Engineer: The site features an arginine on a strand of the target, with acidic, polar, aromatic and even basic binder side chains gathered around it. The target is a DUF2188 domain-containing protein from an unclassified Devosia, possibly just one domain, and the binder is a nanobody.

The target sequence is: MTIYRLIPSAPPEDAGWQLALNHGEVVVRAHSTGEARAVAALEEASIRAHGVPPTTTQVVASAFRNEKLYTVKQDDSGAFDDAGPVRVLRGEFLFPVGYEGLKID

The starting nanobody is: QVQLVESGGGLVQAGGSLRLSCAASGSVSSFYTMGWYRQAPGKERELVAAITSSGSTNYADSVKGRFTISRDNAKNTVYLQMNSLKPEDTAVYYCNFRSGEPIGYKVRIEDYWGKGTPVTVSS

Here is the predicted structure of the unmutated complex.
Amino acid sequence: MTIYRLIPSAPPEDAGWQLALNHGEVVVRAHSTGEARAVAALEEASIRAHGVPPTTTQVVASAFRNEKLYTVKQDDSGAFDDAGPVRVLRGEFLFPVGYEGLKID
Amino acid sequence: QVQLVESGGGLVQAGGSLRLSCAASGSVSSFYTMGWYRQAPGKERELVAAITSSGSTNYADSVKGRFTISRDNAKNTVYLQMNSLKPEDTAVYYCNFRSGEPIGYKVRIEDYWGKGTPVTVSS
């Protein structure tokens, strides 16, 4: 397993940010950069489903899957254990107002 | 910073029982999930059991009916009662705690692991 850091890399004015959320930096344990993007996007979707089911989920695409918006780099800091399941290890995710609890399995 | 300390591992004969414990220390968050993973030599770390803050449980198929997970929220401690142990249960057992703290319109996710406690089941 490798530790990846997903970093928002497009300028704040990039048109891509009109249709995708900027969650800041996220740390993921995964087998590849592609898997890291997918896992972050799944975590994003899980968090959004807790508040109100998205009525137009097809309109709000994940920035994590967009290489113009997010860059993926290997994290060599040693701060995260590379042993364990494929998973988001750290991040601050935007979610709908009124959320009372987080279900993460 | 949160540290997790496992205890209760060791050597046991097949058919025997062990009870693992894991407690969080340091600056302590509310934990929505506590759980146990295991890793045998040459294998990937796999889920054994998880328990949510509401008490909902999830078990690997290989341990259903033999292992029981429980938690004590006041002590930030998770337990794994392992009964009818088999040689295939031999592994290093790791506890995992996850916190998700709501901060306004964000959720901050942190993931904590213990250092592991070895369990050996002899035939």

Numbering runs sequentially along each chain, with no antibody scheme. How do they fit together?

Analyst: That arginine is the target's R87. The binder's CDR3 runs alongside the strand that follows, pairing backbones with target L89, G91, F93 and F95, while its framework rests against target D81 to P85. All structures here, and all verdicts on whether binding rises, falls or holds, are computed rather than measured.

Engineer: Each step mutates the parent, the best binder so far. What does I109→Q + D111→G do in CDR3?

Analyst: Predicted affinity decreases sharply, and no reliable pose emerges. In the parent, binder I109 sits against target E43, F93 and I104, while binder D111 forms a salt bridge with target R87. Making the first polar and stripping the second of its side chain plausibly removes both supports, though their shares are unknown.

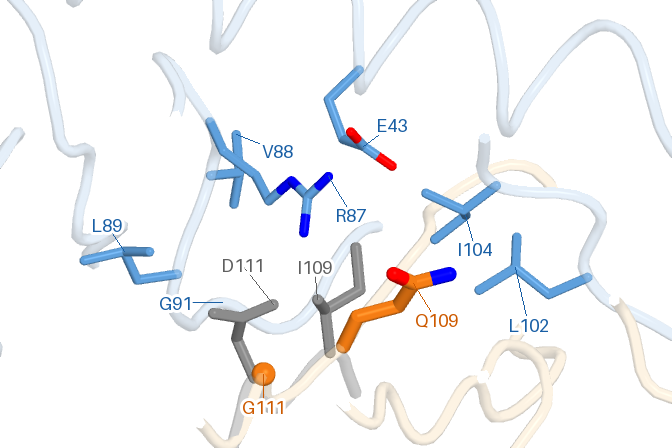
I109→Q + D111→G laid onto the parent's pose near target E43, R87 and I104, with old side chains gray, new ones orange and target residues blue. Here and below, any dashes link polar atoms that lie close in one sampled model; the description keeps to bonds found in a majority of the models.

Engineer: What about T52→S + Y105→F?

Analyst: Predicted affinity is essentially unchanged, so the parent stays. Binder position 52, in CDR2, only grazes target D105 either way. In CDR3, F105 loses the tyrosine's packing against target L94 but keeps the backbone hydrogen bond to F95, suggesting that the hydroxyl is dispensable.

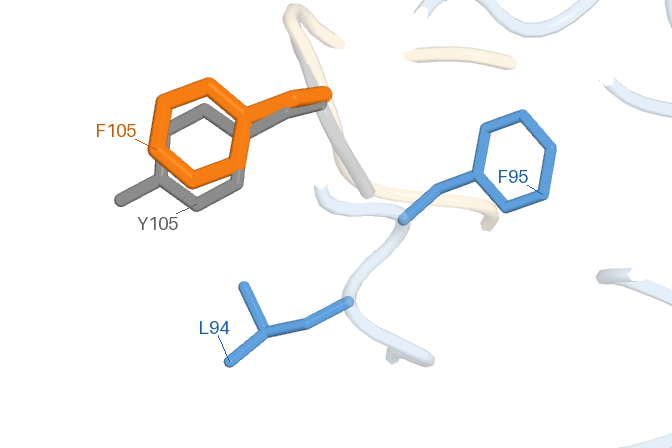
Y105→F beside target L94 and F95.

Engineer: And R98→Y, in CDR3?

Analyst: It outperforms the parent in silico and is carried forward. Binder R98 lies against target R87, putting positive charges close together. Tyrosine keeps that packing and the hydrogen bond to the target's V88 backbone, probably without the repulsion. Elsewhere, binder D111 gains a salt bridge to target R29, while binder Y32 loses touch with target L102 and I104.

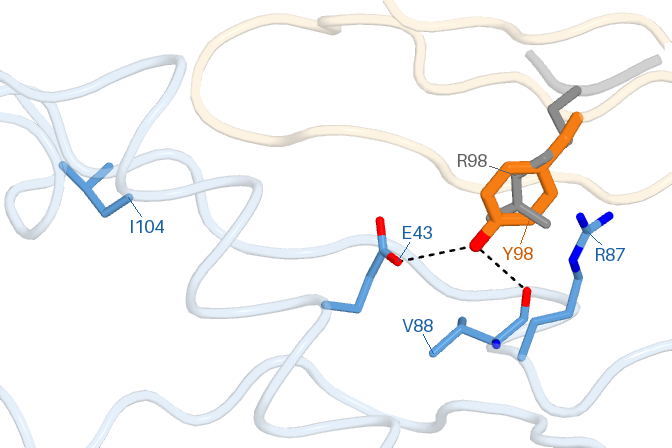
R98→Y with target E43, R87, V88 and I104.

Engineer: How does Y105→G + K106→L fare?

Analyst: It underperforms badly in silico, with no dependable pose. The parent's K106 lies across target E92 and L94 and forms a salt bridge with E92, which leucine cannot do. Glycine may also loosen the binder backbone where it pairs with target F95. Either could be responsible.

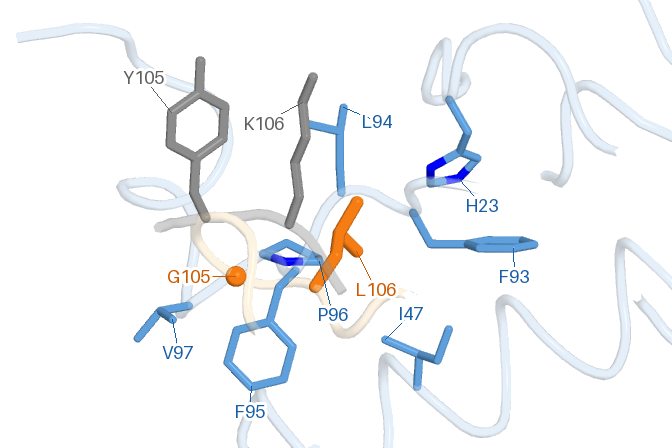
Y105→G + K106→L laid onto the parent's pose near target F93, L94 and F95.

Engineer: What comes of F31→L + E110→Q?

Analyst: The variant is level with the parent in silico and is not kept. Binder position 31, in CDR1, has no lasting target contact with either residue. In CDR3, E110 only brushes target L89, and glutamine brushes L89 and R90. Binder D111 loses its bridge to target R29 at no evident cost.

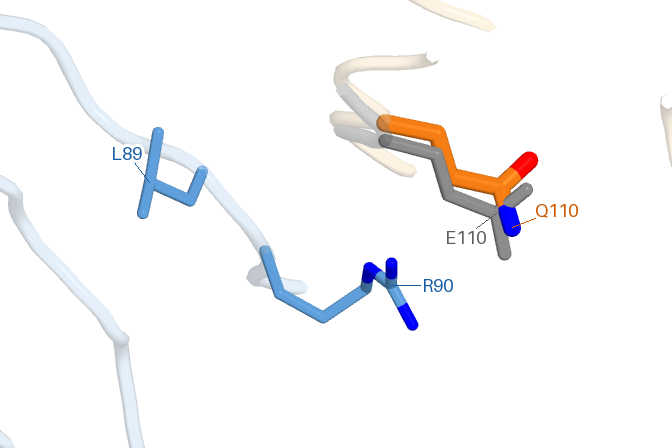
E110→Q near target L89 and R90.

Engineer: And Y98→F + Y105→R?

Analyst: A large decrease in predicted affinity follows, and the pose is uncertain. Phenylalanine lacks the hydroxyl with which binder Y98 can bond to the target's V88 backbone. Arginine replaces a ring near the target's hydrophobic L94 and F95 with a charge. The pairing leaves the cause open.

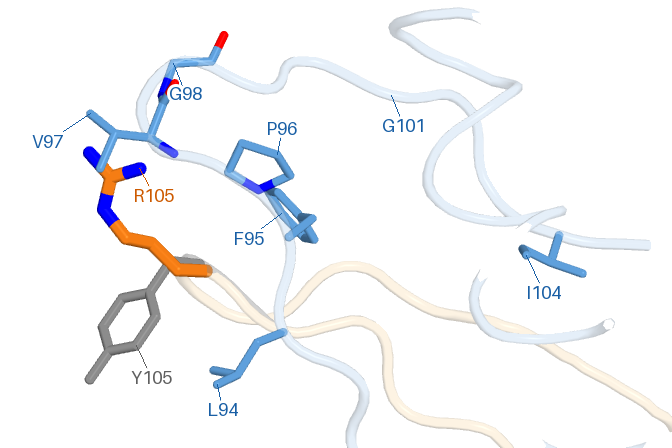
Y105→R near target L94, F95 and P96.

Engineer: What does K106→F do alone?

Analyst: Predicted affinity decreases steeply, again without a trustworthy pose. This isolates binder position 106. A ring could in principle cover target L94, but it cannot match lysine's salt bridge to target E92. The site appears to need a flexible, positively charged side chain.

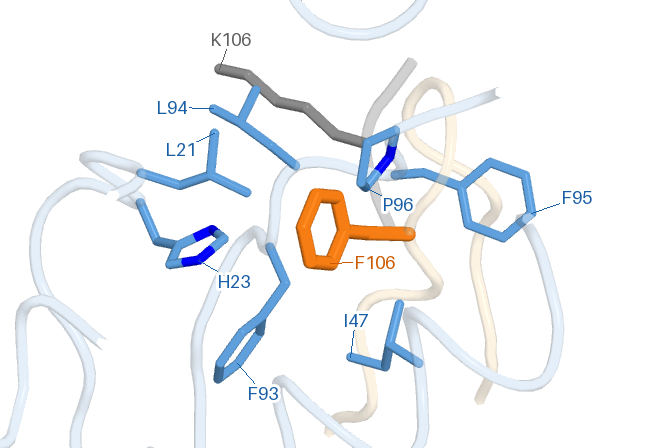
K106→F laid onto the parent's pose near target H23, F93 and L94.

Engineer: What happens with G100→K + E110→D, both in CDR3?

Analyst: Predicted affinity increases, making this the new parent. Binder G100 has no stable contact, whereas lysine reaches E43 on a target helix and forms a salt bridge. The shorter acid at binder 110 goes from grazing target L89 to pairing with R90. Either new charge pair could explain the gain, which comes despite binder Y37 losing its hydrogen bond to target R87.

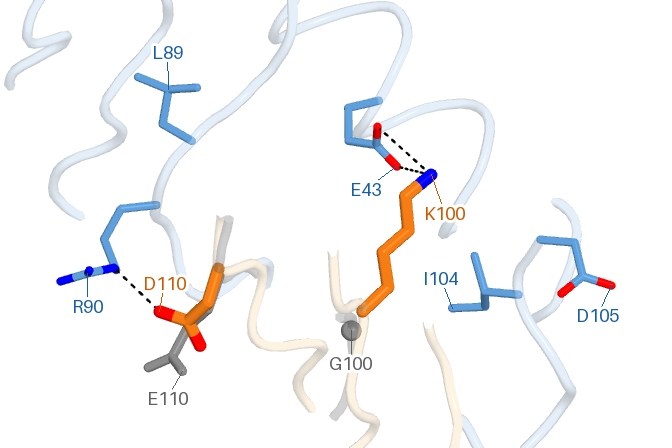
G100→K + E110→D with target E43, L89 and R90.

Engineer: How about F31→Y + Y32→N in CDR1?

Analyst: This pair outperforms in silico, and both mutations are kept. Neither binder position holds a persistent contact in the parent. Afterwards, Y31 rests against target I104, while N32 remains uninvolved. The added packing may help, but an indirect effect of N32 on the loop is also possible.

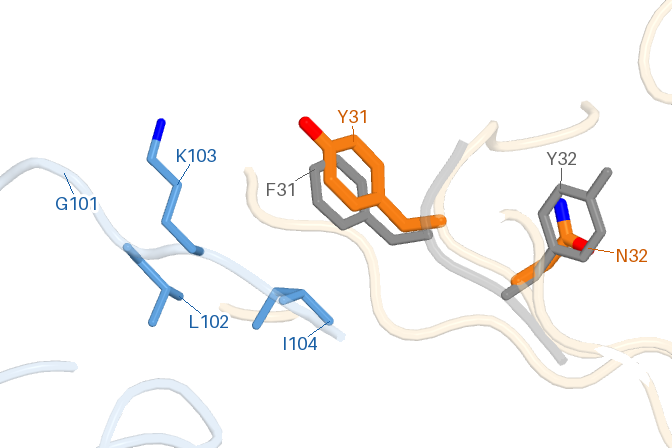
F31→Y + Y32→N near target L102, K103 and I104.

Engineer: And Y98→H + K106→Y?

Analyst: The variant falls far short of the parent in silico, and its pose cannot be trusted. Tyrosine at binder 106 gives up the charge facing target E92, as phenylalanine does, which might be enough. The shorter histidine at 98 may also miss the target's V88 backbone.

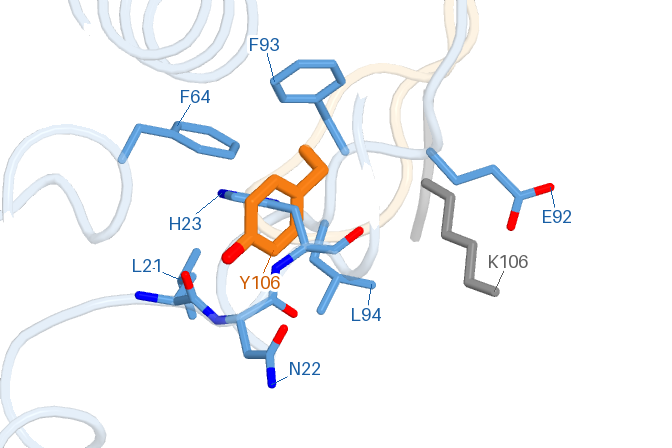
K106→Y laid onto the parent's pose near target E92, F93 and L94.

Engineer: What does Y31→F + Y98→L give?

Analyst: Predicted affinity decreases greatly. Binder L98 still touches target R87 but cannot hydrogen-bond to V88, and binder F31 loses the tyrosine's contact with target I104. Binder D111's bridge to target R29 also goes, and a new one between binder R108 and target E92 evidently fails to compensate.

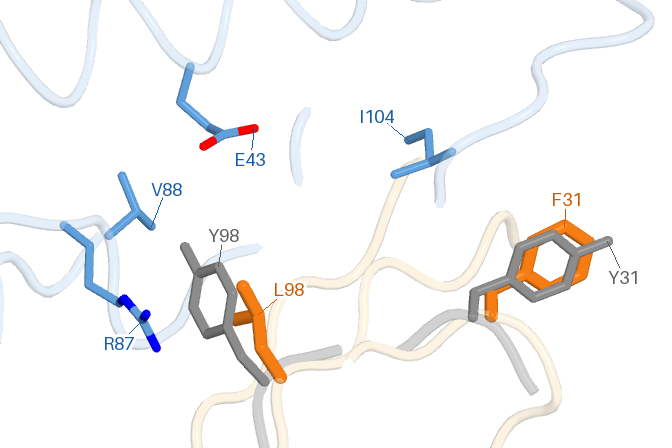
Y31→F + Y98→L with target R87, V88 and I104.

Engineer: What about N96→K + Y98→G?

Analyst: It underperforms by a wide margin in silico, with no convincing pose. The parent's N96, in CDR3, hydrogen-bonds to target R87, and Y98 lies against that same arginine. Lysine probably brings repulsion, while glycine removes the ring and its bond to target V88.

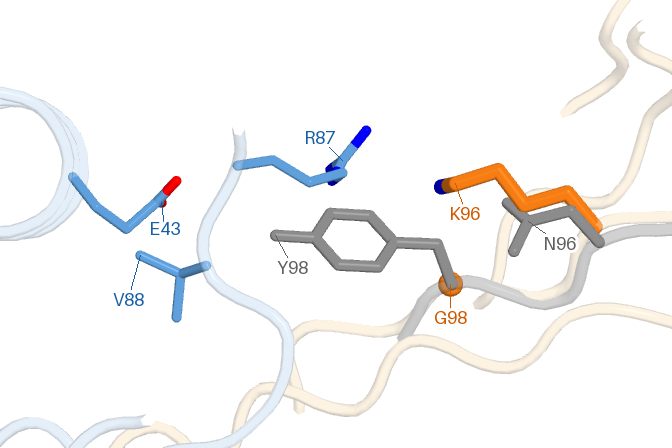
N96→K + Y98→G around target R87 and V88.

Engineer: And K106→R?

Analyst: Predicted affinity holds steady, and the parent keeps its lysine. Arginine reproduces both the packing on target E92 and L94 and the salt bridge to E92. Set beside the uncharged replacements, this suggests that a positive charge on a long side chain is what counts.

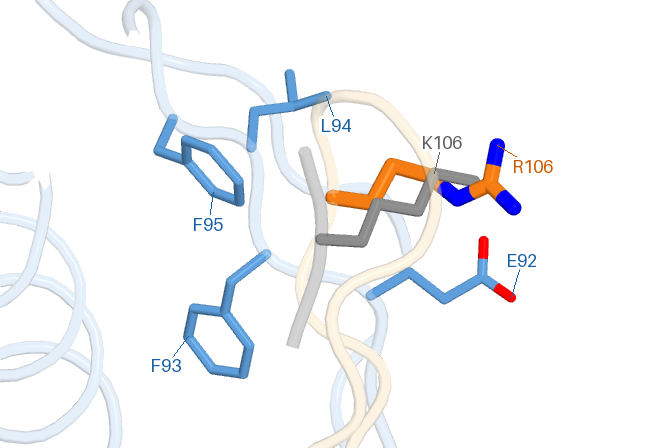
K106→R beside target E92 and L94.

Engineer: How does N96→D + D111→E fare?

Analyst: There is an increase in predicted affinity, and the pair joins the parent. At binder 96, the hydrogen bond to target R87 becomes a salt bridge. The longer E111 retains the bridges to target R29 and R87 and the backbone bond to L89, and also packs against R87. Both changes suit this basic patch, so neither can take sole credit.

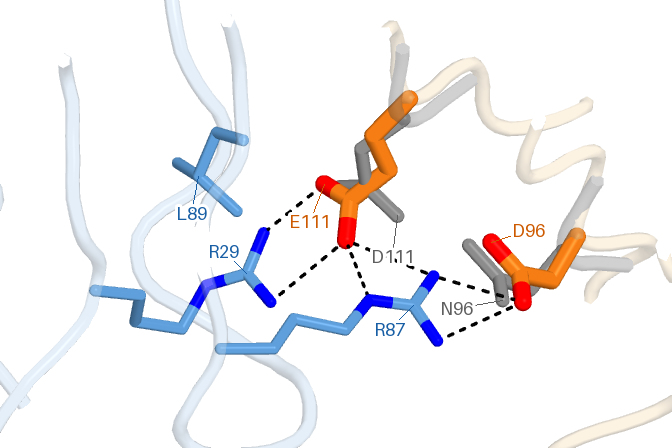
N96→D + D111→E with target R29, R87 and L89.

Engineer: What follows from Y98→L + V107→T?

Analyst: It underperforms in silico. Binder L98 again lacks the bond to target V88, and binder E111 stops packing against target R87. In CDR3, threonine keeps valine's backbone bond to target F93 and contact with I47, but trades F95 for L102. Its hydroxyl may suit those hydrophobic neighbours poorly, though L98 could explain the decrease alone.

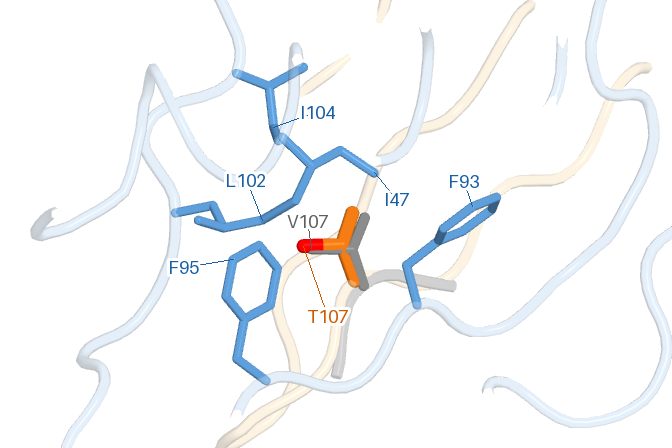
V107→T among target I47, F93, F95 and L102.

Engineer: And S53→I + R108→L?

Analyst: Predicted affinity barely moves, so the parent stands. Binder position 53, in CDR2, stays clear of the target. R108 leans on target E92 without a salt bridge in this parent, and leucine merely skims G91 and E92. Binder T52 gains contact with target D105, while binder V107 and E111 lose packing against target F95 and R87, respectively. Position 108 seems more forgiving than 106.

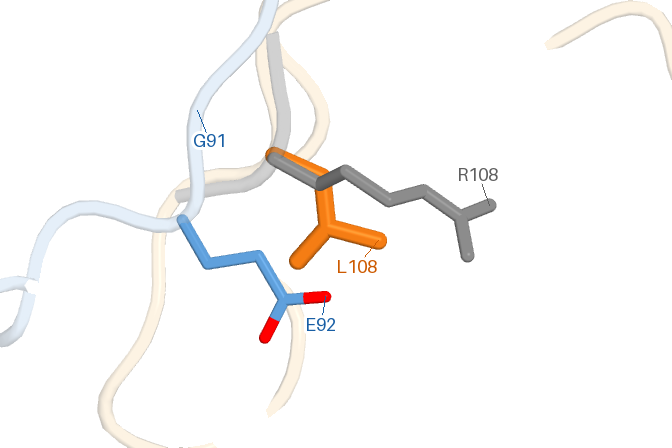
R108→L near target G91 and E92.

Engineer: Which design is best overall?

Analyst: The one carrying F31→Y + Y32→N + N96→D + R98→Y + G100→K + E110→D + D111→E. It far outperforms the start in silico, with a confidently predicted interface, although binder Y31's contact with target I104 does not persist in it.

Its sequence is: QVQLVESGGGLVQAGGSLRLSCAASGSVSSYNTMGWYRQAPGKERELVAAITSSGSTNYADSVKGRFTISRDNAKNTVYLQMNSLKPEDTAVYYCDFYSKEPIGYKVRIDEYWGKGTPVTVSS

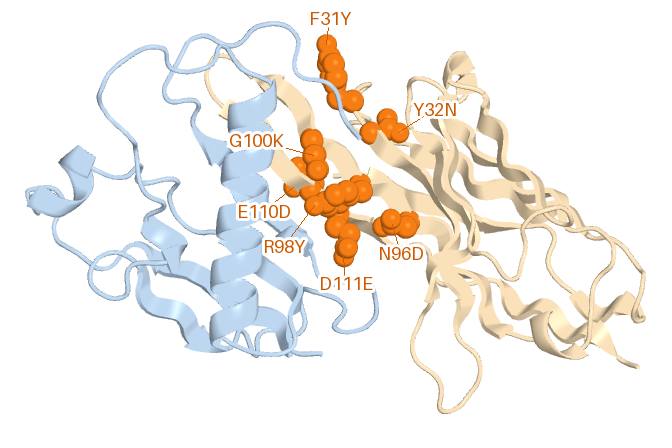
The whole final complex, with the target pale blue, the binder pale orange and side chains that differ from the start as orange spheres.

Engineer: So what does this target want from a binder?

Analyst: The predictions favor a CDR3 that pairs its backbone with target L89 to F95 and matches the charges along the way. That means binder acids at 96 and 111 for target R87, with 111 also reaching R29, and aspartate at 110 for R90. It also means lysine at 100 for target E43, and lysine or arginine at 106 for E92. Tyrosine at binder 98 covers target R87 and bonds to V88. Hydrophobic binder residues at 107 and 109 meet target I47, F95, V88 and F93, while framework Y37, R45 and W113 hold the target's D81 to P85 loop.

The predictions argue against positive charge beside target R87, an uncharged residue at binder 106, and probably giving up Y98 or making 107 and 109 polar. Binder 52, 53 and 108 look more tolerant. Only R98→Y and the K106→F and K106→R mutations are isolated, so the other preferences are inferred from paired changes and modelled contacts.